Target, the putative septation protein SpoVG from Oscillospiraceae: MEITDIKVKPLQGYPRLKAIVSITLDDQLIINDIRLIETGNKTVIDFPKDTFARIHNKESFVPVPELRKTLEATAVRAYQESIGGQKNV

Starting antibody Fv: VH: EVQLVESGGGLVKPGGSLRLSCAASGFTFSDYAMSWVRQTPEKRLEWVATISRGGDETYFPDSVQGRFTISRDNAKNSLYLQMNSLRAEDTAVYYCARADPGGWLGGINSWGQGTTVTVSS VL: DIVMTQTPLSLSVTPGQPASISCKSSQSVETSSGISDLNWYLQKPGQSPQLLIYLGDDRISGVPDRFSGSGSGTDFTLKISRVEAEDVGVYYCLQSHQFPLTFGGGTKVEIK

In silico complex, binder last:
């Protein structure tokens, strides 16, 4: 399962909620409205919940640990590029 | 600047109906879920309804389920609450509220000024 | 339903002294990512509520740094390091973890 696209919307006004993120997997599945949040010593992603999950206090998206790490690393990198994209390389 | 302006409050007898409106400006209205929250005379805050940014999902607590309907018109930047079969316990100040960034359904990051609904004989 | 319990119901504070407000939920409001779906609001006299703290500890831009939020799981605290006259009002917590969304009962802060 490969990350084939990522879109980042940086936020202002929320120092720790950095961005809203959309991730595309295998050019086939788009997950919208992911929160990118800085907490403690790391930055994490937080997945949206559907109606059933919100009513029953369940999870709609449960990436296995390796995929979660990859998603988080990719989202952090994309966020940093979106806010620092005017740097000379 | 985000602005949310409610209207349509008033005095109504039990069993009556009212329709509240909220005019939104200062942000892209269609990017946000929207909610109604009421404040009772005892100053308790109670969530009343939430509608998704596209208008296709709606949510209510049991206390108003089946009596209240939430809707939106994204072309007019407007949010609505239709309140039917009103009861004395529905007496409150009703706030239009913008939900969290990214279309998240929970949370409230902006509040209107409120409109007063009084249900009394 | 998640019941949110705020304590104390009211505080009378000498200007410049600290204040602390507790919000306790009947169930965890923490996501699998360790993020708390818990917000704090202030309603000043004659005004609508306004957001102070997002997700437990994320102080909104423009909110004075004397406000801080902390906690996790079921136990949350809002602290005001030095209370000023403009901080008077009623403070509410909200859990946004699951429907129905539920508020705490409020804590009134006054200057004595």
């Amino acid at each position: 399962m490969e990350i084939t696209d990522i879109k980042v919307k940086p936020l202002q006004g929320y120092p720790r909620l950095k961005a809203i993120v959309s991730i595309t997997l295998d050019d086939q599945l788009i997950i919208n409205d992911i929160r990118l949040i800085e907490t403690g010593n790391k930055t994490v992603i937080d997945f949206p919940k559907d109606t059933f999950a919100r009513i029953h206090n369940k999870e709609s998206f449960v990436p296995v640990p390796e995929l979660r790490k990859t998603l988080e690393a990719t989202a952090v990198r994309a966020y940093q590029e979106s806010i620092g994209g005017q740097k000379n390389v | 600047e985000v602005q949310l302006v409610e209207s349509g409050g008033g005095l109504v007898k039990p069993g009556g109906s009212l329709r509240l409106s909220c005019a939104a400006s200062g942000f892209t209205f269609s990017d946000y879920a929207m909610s109604w929250v009421r404040q009772t005379p005892e100053k308790r805050l109670e969530w009343v309804a939430t509608i998704s940014r596209g208008g296709d999902e709606t949510y209510f607590p049991d206390s108003v389920q089946g009596r209240f309907t939430i809707s939106r018109d994204n072309a007019k930047n407007s949010l609505y609450l239709q309140m039917n079969s009103l009861r004395a316990e529905d007496t409150a100040v009703y706030y239009c509220a913008r939900a969290d960034p990214g279309g998240w359904l929970g949370g409230i990051n902006s509040w209107g000024q409120g409109t007063t609904v009084t249900v009394s004989s | 339903d998640i019941v949110m319990t705020q304590t104390p119901l009211s505080l009378s504070v000498t200007p410049g002294q600290p204040a602390s407000i507790s919000c306790k939920s009947s169930q965890s409001v923490e996501t699998s990512s360790g993020i708390s779906d818990l917000n704090w609001y202030l309603q000043k006299p004659g005004q609508s509520p306004q957001l102070l703290i997002y997700l437990g500890d994320d102080r909104i831009s423009g909110v004075p740094d004397r406000f801080s939020g902390s906690g996790s799981g079921t136990d949350f605290t809002l602290k005001i390091s030095r209370v000023e006259a403009e901080d008077v009002g009623v403070y509410y917590c909200l859990q946004s973890h699951q429907f129905p969304l539920t508020f705490g009962g409020g804590t009134k802060v006054e200057i004595k």

The site covered a loop from Gly13 to Leu17, a strand surface including Arg35, Ile37 and Asp46, and a helical patch around Arg54. Binder residues carry H: or L: for the heavy or light chain and are numbered sequentially along each; unprefixed residues are the target's. All structures and effects came from comparing computed models, and nothing was measured. Each design was built on the template, the best sequence up to that point.

Design 1 had serine in place of L:Thr31, which hydrogen-bonded to Asp46, and histidine in place of L:Phe99, which lay against Arg54 and shared a backbone hydrogen bond with it. Predicted binding was essentially unchanged, so the template stayed. Serine only grazed Asp46, but histidine kept both Arg54 contacts, suggesting that another flat ring could serve there.

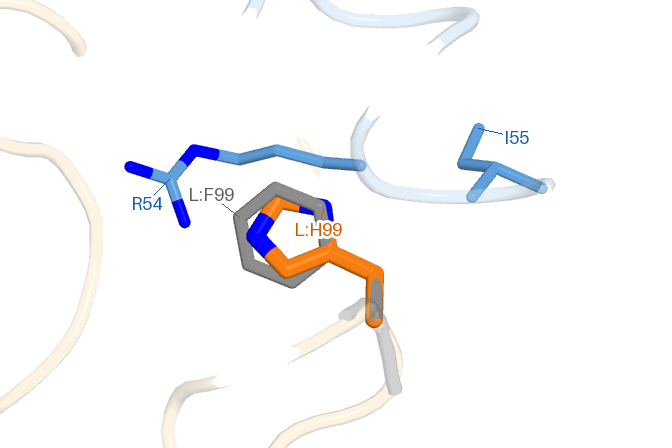
Histidine in place of L:Phe99 near Arg54 and Ile55, with the old side chain gray, the new one orange and target residues blue. Throughout, dashed lines are the polar contacts of just the one model drawn; the text goes by what most predictions agree on, which may be fewer bonds.

Design 2 put tyrosine in place of H:Arg53, the salt-bridge partner of Asp33, and alanine in place of L:Phe99 beside Arg54. Predicted affinity was lower. Tyrosine hydrogen-bonded to Asp33 without offering a charge, and alanine made no lasting contact. Either loss could have been responsible.

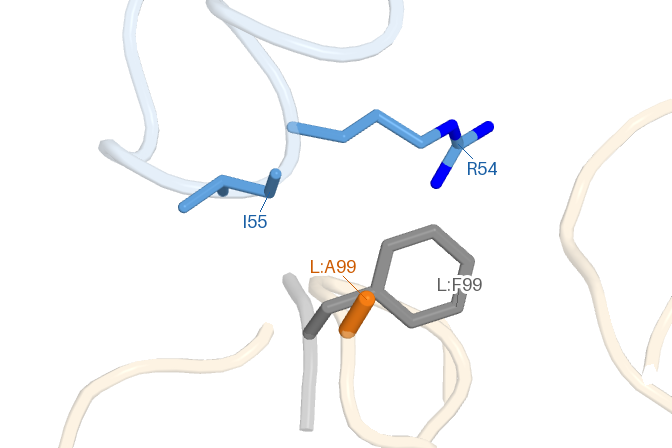
Alanine in place of L:Phe99, with Arg54 and Ile55.

Design 3 used methionine in place of H:Pro101, which rested on Leu11 and Tyr14, and lysine in place of L:Ser33, which touched Val44 and hydrogen-bonded to Arg68 and the Ile45 backbone. The prediction hardly moved. Methionine found Tyr14 and Leu17, while lysine brought a like charge near Arg68. New heavy-chain hydrogen bonds to Lys9 and Tyr14 may have offset that.

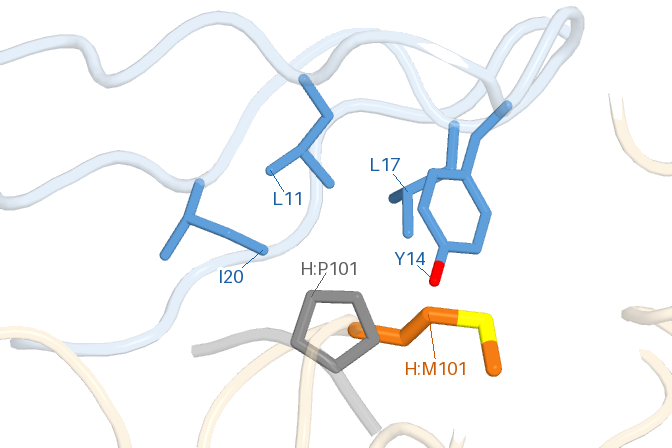
Methionine in place of H:Pro101, with Leu11, Tyr14, Leu17 and Ile20.

Design 4 carried tryptophan in place of H:Asn109 and tyrosine in place of L:His97, whose hydrogen-bond partners had been Tyr14 and Asn57, respectively. It was predicted to bind more weakly. Tyrosine reached both Lys49 and Asn57, but tryptophan only leaned on Tyr14, and H:Trp104 lost contact with Asp33, Asp46 and Phe47. The added bulk may have disturbed the fit.

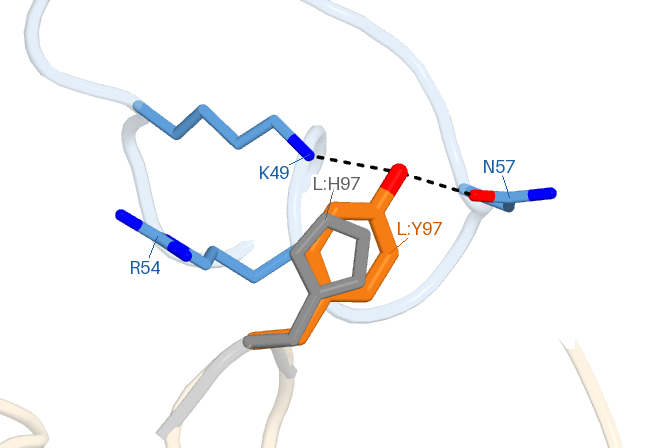
Tyrosine in place of L:His97, with Lys49, Arg54 and Asn57.

Design 5 combined aspartate in place of H:Tyr59, glycine in place of L:Thr31 and tyrosine in place of L:Ile60. The old residues had hydrogen-bonded to Thr51, hydrogen-bonded to Asp46 and touched Tyr14, in that order. Predicted binding stayed level. Aspartate and glycine gave up those bonds, perhaps balanced by tyrosine covering Gly13 and Tyr14 and by a new salt bridge from H:Glu57 to Arg54.

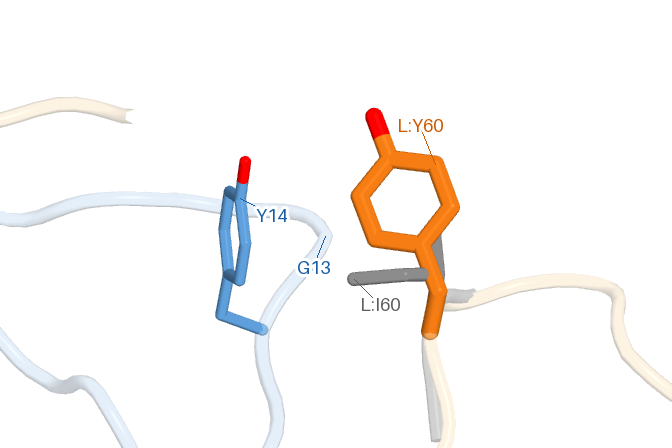
Tyrosine in place of L:Ile60, with Gly13 and Tyr14.

Design 6 had lysine in place of H:Arg53, which paired with Asp33, and valine in place of H:Gly102, which brushed Ile20 and Asp33. It came out behind in the prediction. Valine settled against Ile20, but lysine scarcely reached Asp33, and L:Tyr54 lost its hydrogen bond to Arg35. Positive charge alone apparently could not reproduce arginine's salt bridge, though valine might also have strained the loop.

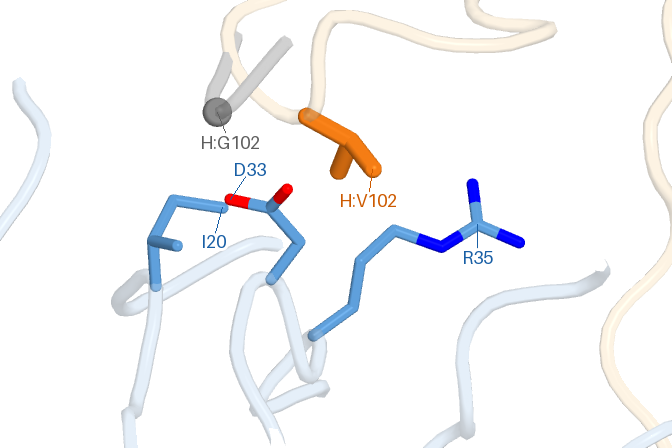
Valine in place of H:Gly102, with Ile20, Asp33 and Arg35.

Design 7 introduced tyrosine in place of H:Leu105, loosely beside Arg54, and arginine in place of L:Ser32, which hydrogen-bonded to Glu59. Predicted affinity was about the same. Tyrosine engaged Arg54 no better than leucine, and arginine lay against Glu59 without forming a salt bridge, so neither seemed to add much.

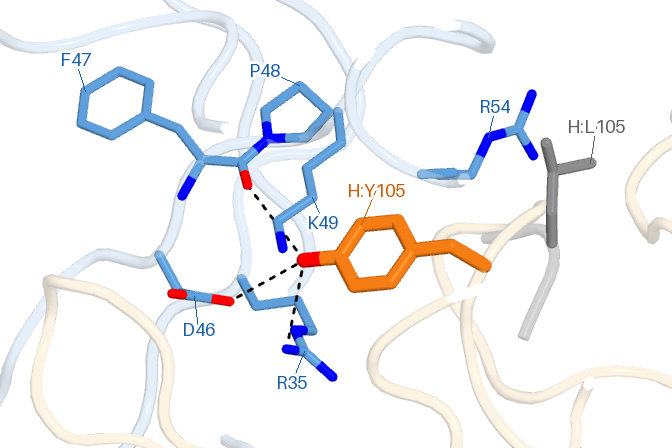
Tyrosine in place of H:Leu105, with Arg35, Asp46, Phe47, Pro48, Lys49 and Arg54.

Design 8 put proline in place of both H:Ala99, which had no regular target contact, and H:Leu105, at the edge of Arg54. Predicted binding was unchanged. H:Pro99 stayed clear of the target and H:Pro105 nestled against Arg54, while H:Trp104 left Asp33, Arg35 and Asp46. The loop appeared to trade some contacts for others.

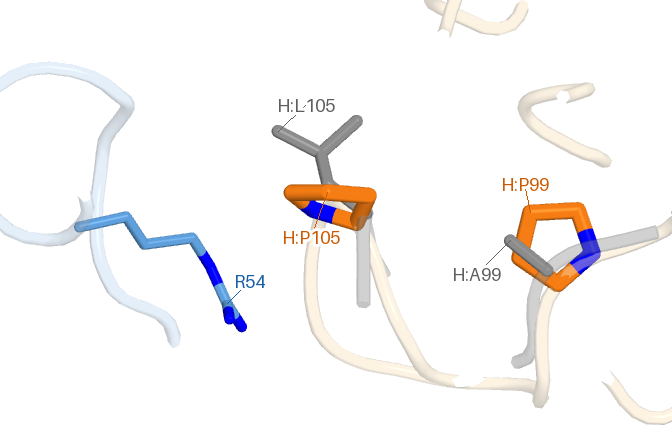
Prolines in place of H:Leu105 and H:Ala99, with Arg54.

Design 9 had serine in place of H:Pro101, which sat on Leu11 and Tyr14, and tyrosine in place of L:Asp58, which fitted against Tyr14, Pro15 and Arg16 and hydrogen-bonded to the backbone of Arg16 and Leu17. Predicted affinity was far lower. The model could not place the binder reliably, leaving no contacts to interpret. Both mutations changed residues that held the same target loop, a plausible cause.

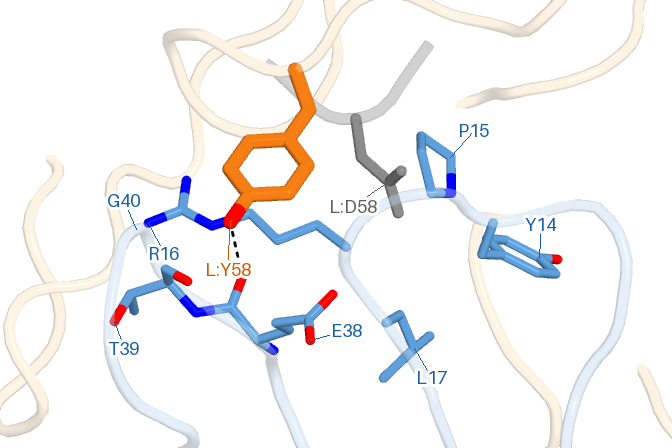
Tyrosine in place of L:Asp58, with Tyr14 through Leu17 and Glu38 through Gly40.

Design 10 used glutamine in place of H:Asn109 and leucine in place of L:His97, revisiting the hydrogen bonds to Tyr14 and Asn57. It tied with the template in the prediction. Glutamine kept the Tyr14 bond, while leucine touched Asn57 and bonded to Arg54 through its own backbone. These positions seemed to accept moderate side chains more readily than the large rings of design 4.

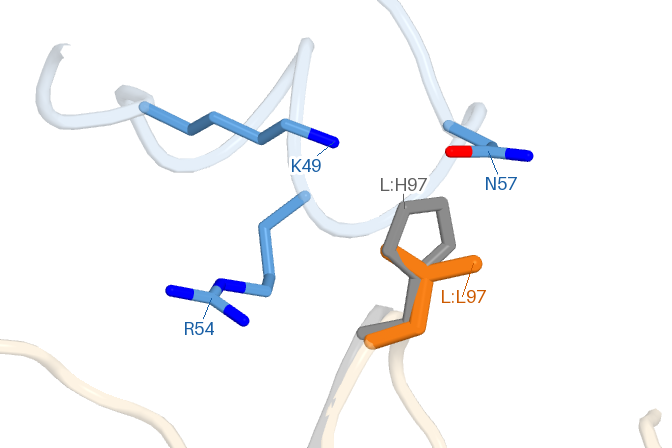
Leucine in place of L:His97, with Lys49, Arg54 and Asn57.

Design 11 brought aspartate in place of H:Leu105, which skimmed Arg54, and glutamate in place of L:Asp37, which paired with Arg35 but sat near the like charge of Asp46. Predicted binding was improved, and this became the template. H:Asp105 formed a salt bridge with Arg54, which leucine, tyrosine and proline could not offer. L:Glu37 kept Arg35 and, in this model, avoided Asp46. Better charge matching was the likely reason, with the shares unresolved.

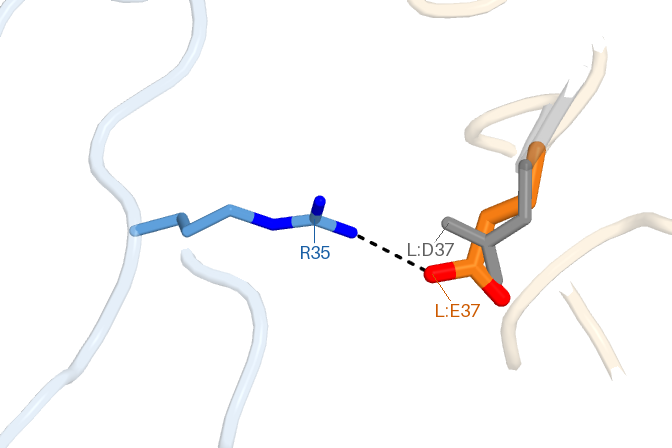
Glutamate in place of L:Asp37, with Arg35.

Design 12 added lysine in place of H:Glu57, now hydrogen-bonded to Thr51, and threonine in place of L:Ser61, which touched Gly13 and hydrogen-bonded to its backbone. It was predicted to bind more tightly, and both mutations were carried forward. Threonine preserved the Gly13 contacts and lysine hardly met Thr51, so the contacts did not explain the gain.

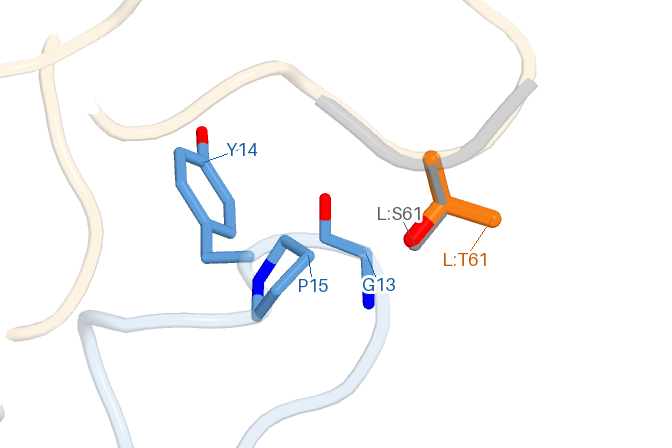
Threonine in place of L:Ser61, with Gly13, Tyr14 and Pro15.

Design 13 had valine in place of H:Gly102, lightly touching Ile20 and Asp33, and phenylalanine in place of H:Asp105, the partner of Arg54. It came out far behind in the prediction. Valine again met Ile20, while phenylalanine made only glancing contact with Arg54. Losing that salt bridge probably mattered, even though L:Glu37 picked up Arg54. Valine, also present in design 6, may have added to the cost.

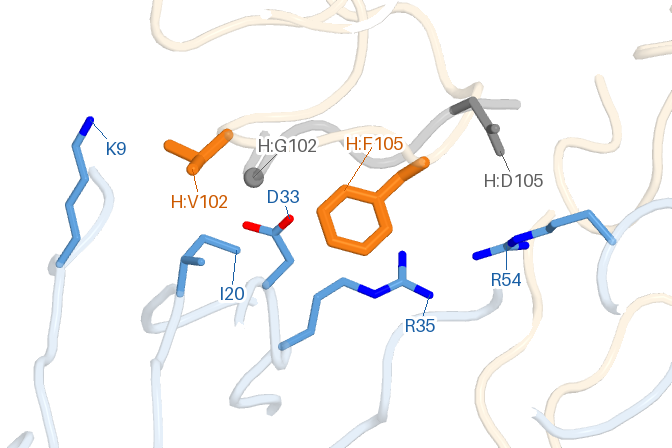
Valine in place of H:Gly102 and phenylalanine in place of H:Asp105, with Lys9, Ile20, Asp33, Arg35 and Arg54.

Design 14 put isoleucine in place of H:Tyr59, which hydrogen-bonded to Thr51, isoleucine in place of L:Leu55, by then only brushing Arg35 and Ile37, and threonine in place of L:Leu101, which grazed Arg54. Predicted affinity was higher, making this the new template. H:Ile59 packed against the target's Ile55 and L:Ile55 against Ile37, while threonine stayed off the target. H:Trp104 left Asp33, Arg35 and Asp46 and took over the Thr51 hydrogen bond. Closer hydrophobic pairing may have helped, but no mutation was isolated.

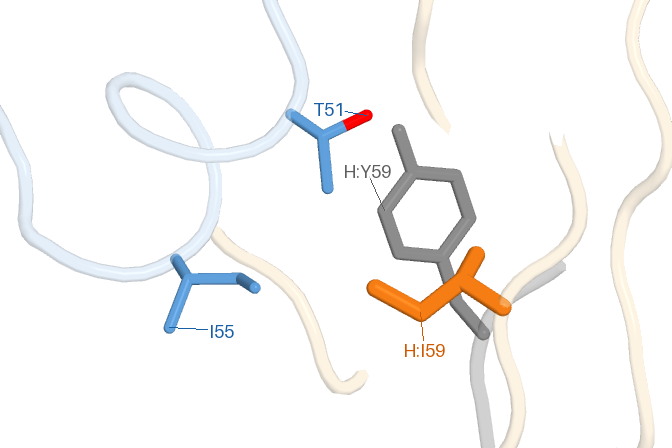
Isoleucine in place of H:Tyr59, with Thr51 and Ile55.

Design 15 restored leucine in place of H:Asp105, serine in place of L:Thr61 and leucine in place of L:Thr101. The outgoing residues had paired with Arg54, held Gly13 and made no steady contact, respectively. Predicted binding was reduced. Serine held Gly13 as before and L:Leu101 remained clear of the target, but H:Leu105 could not keep the salt bridge, and H:Trp104 lost hydrogen bonds to Thr51 and Arg54. That pointed to the aspartate as the likeliest loss.

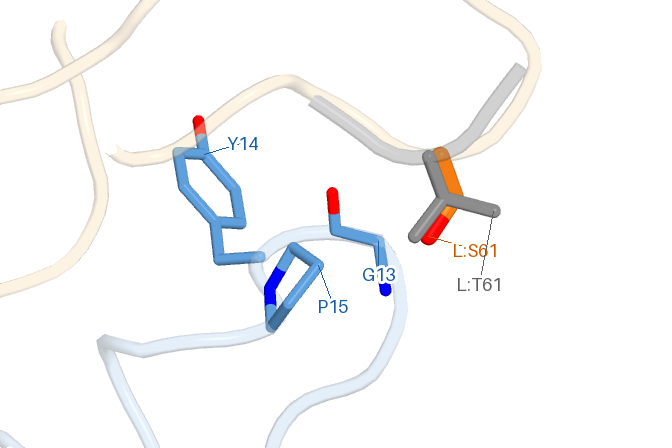
Serine in place of L:Thr61, with Gly13, Tyr14 and Pro15.

Design 16 had aspartate in place of L:Glu37, which now bridged Arg35 and Arg54 while lying near Asp46, and leucine in place of L:Asp58, which bonded to the Arg16 and Leu17 backbone. It was predicted to bind much more weakly. Aspartate retained both salt bridges. Leucine lay along Tyr14 through Leu17 but could not accept hydrogen bonds from the backbone, making it the stronger suspect and echoing design 9.

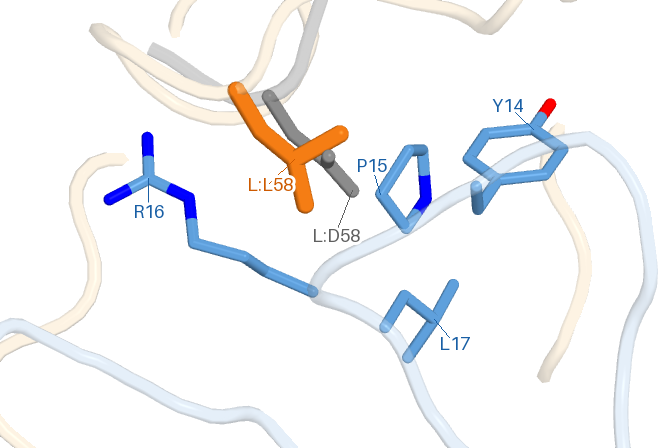
Leucine in place of L:Asp58, with Tyr14, Pro15, Arg16 and Leu17.

Design 17 used tyrosine in place of L:Ser33, which hydrogen-bonded to Asp46, Arg68 and the Ile45 backbone, and glutamate in place of L:Asp58 at the Arg16 and Leu17 backbone. Predicted affinity was lower. Glutamate kept the backbone bonds, perhaps explaining a milder drop than with leucine or tyrosine there. L:Tyr33 held only Arg68, while L:Thr31 lost Asp46 and L:Glu37 lost Arg35, so the large ring may have displaced its loop.

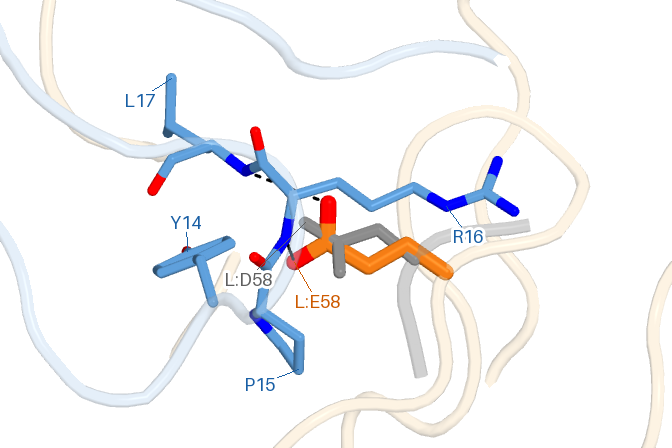
Glutamate in place of L:Asp58, with Tyr14, Pro15, Arg16 and Leu17.

Design 14 was the best overall, with a confidently modelled interface and predicted binding far above that of the start. It carried H:Lys57, H:Ile59, H:Asp105, L:Glu37, L:Ile55, L:Thr61 and L:Thr101.

Final sequence: VH: EVQLVESGGGLVKPGGSLRLSCAASGFTFSDYAMSWVRQTPEKRLEWVATISRGGDKTIFPDSVQGRFTISRDNAKNSLYLQMNSLRAEDTAVYYCARADPGGWDGGINSWGQGTTVTVSS VL: DIVMTQTPLSLSVTPGQPASISCKSSQSVETSSGISELNWYLQKPGQSPQLLIYIGDDRITGVPDRFSGSGSGTDFTLKISRVEAEDVGVYYCLQSHQFPTTFGGGTKVEIK

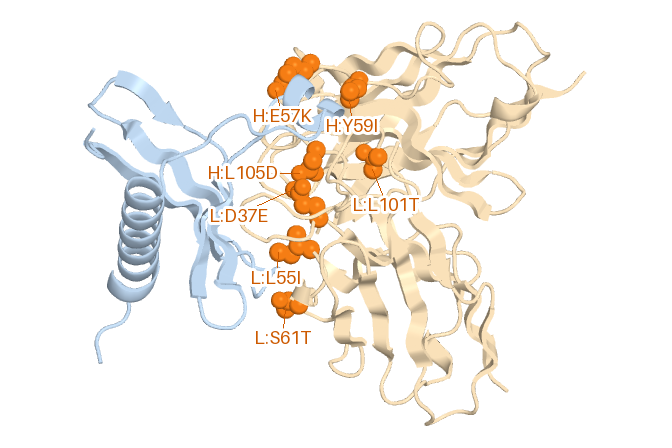
The final complex, with the target pale blue, the binder pale orange and side chains that differ from the start as orange spheres.

Since mutations always came in groups, the preferences at single positions remained inferences. The predictions favored a carboxylate at L:58, preferably aspartate, to hold the Arg16 and Leu17 backbone, and complementary charges elsewhere: H:Asp105 for Arg54, an acid at L:37 for Arg35 and Arg54, and H:Arg53 for Asp33. Around these they favored isoleucines at H:59 and L:55 against the target's Ile55 and Ile37, a nonpolar residue at H:101 and an amide at H:109 beside Tyr14, and a flat ring at L:99 against Arg54. Small hydroxyl side chains suited L:61 beside Gly13 and L:33 beside Asp46, although lysine was tolerated at L:33.

The predictions argued against hydrophobic replacements for L:Asp58 or H:Asp105, and against giving up H:Arg53. More tentatively, they disfavored valine at H:102 and large rings at L:33, L:97 or H:109. Extra bulk generally did less for predicted binding than well-placed charges and backbone hydrogen bonds.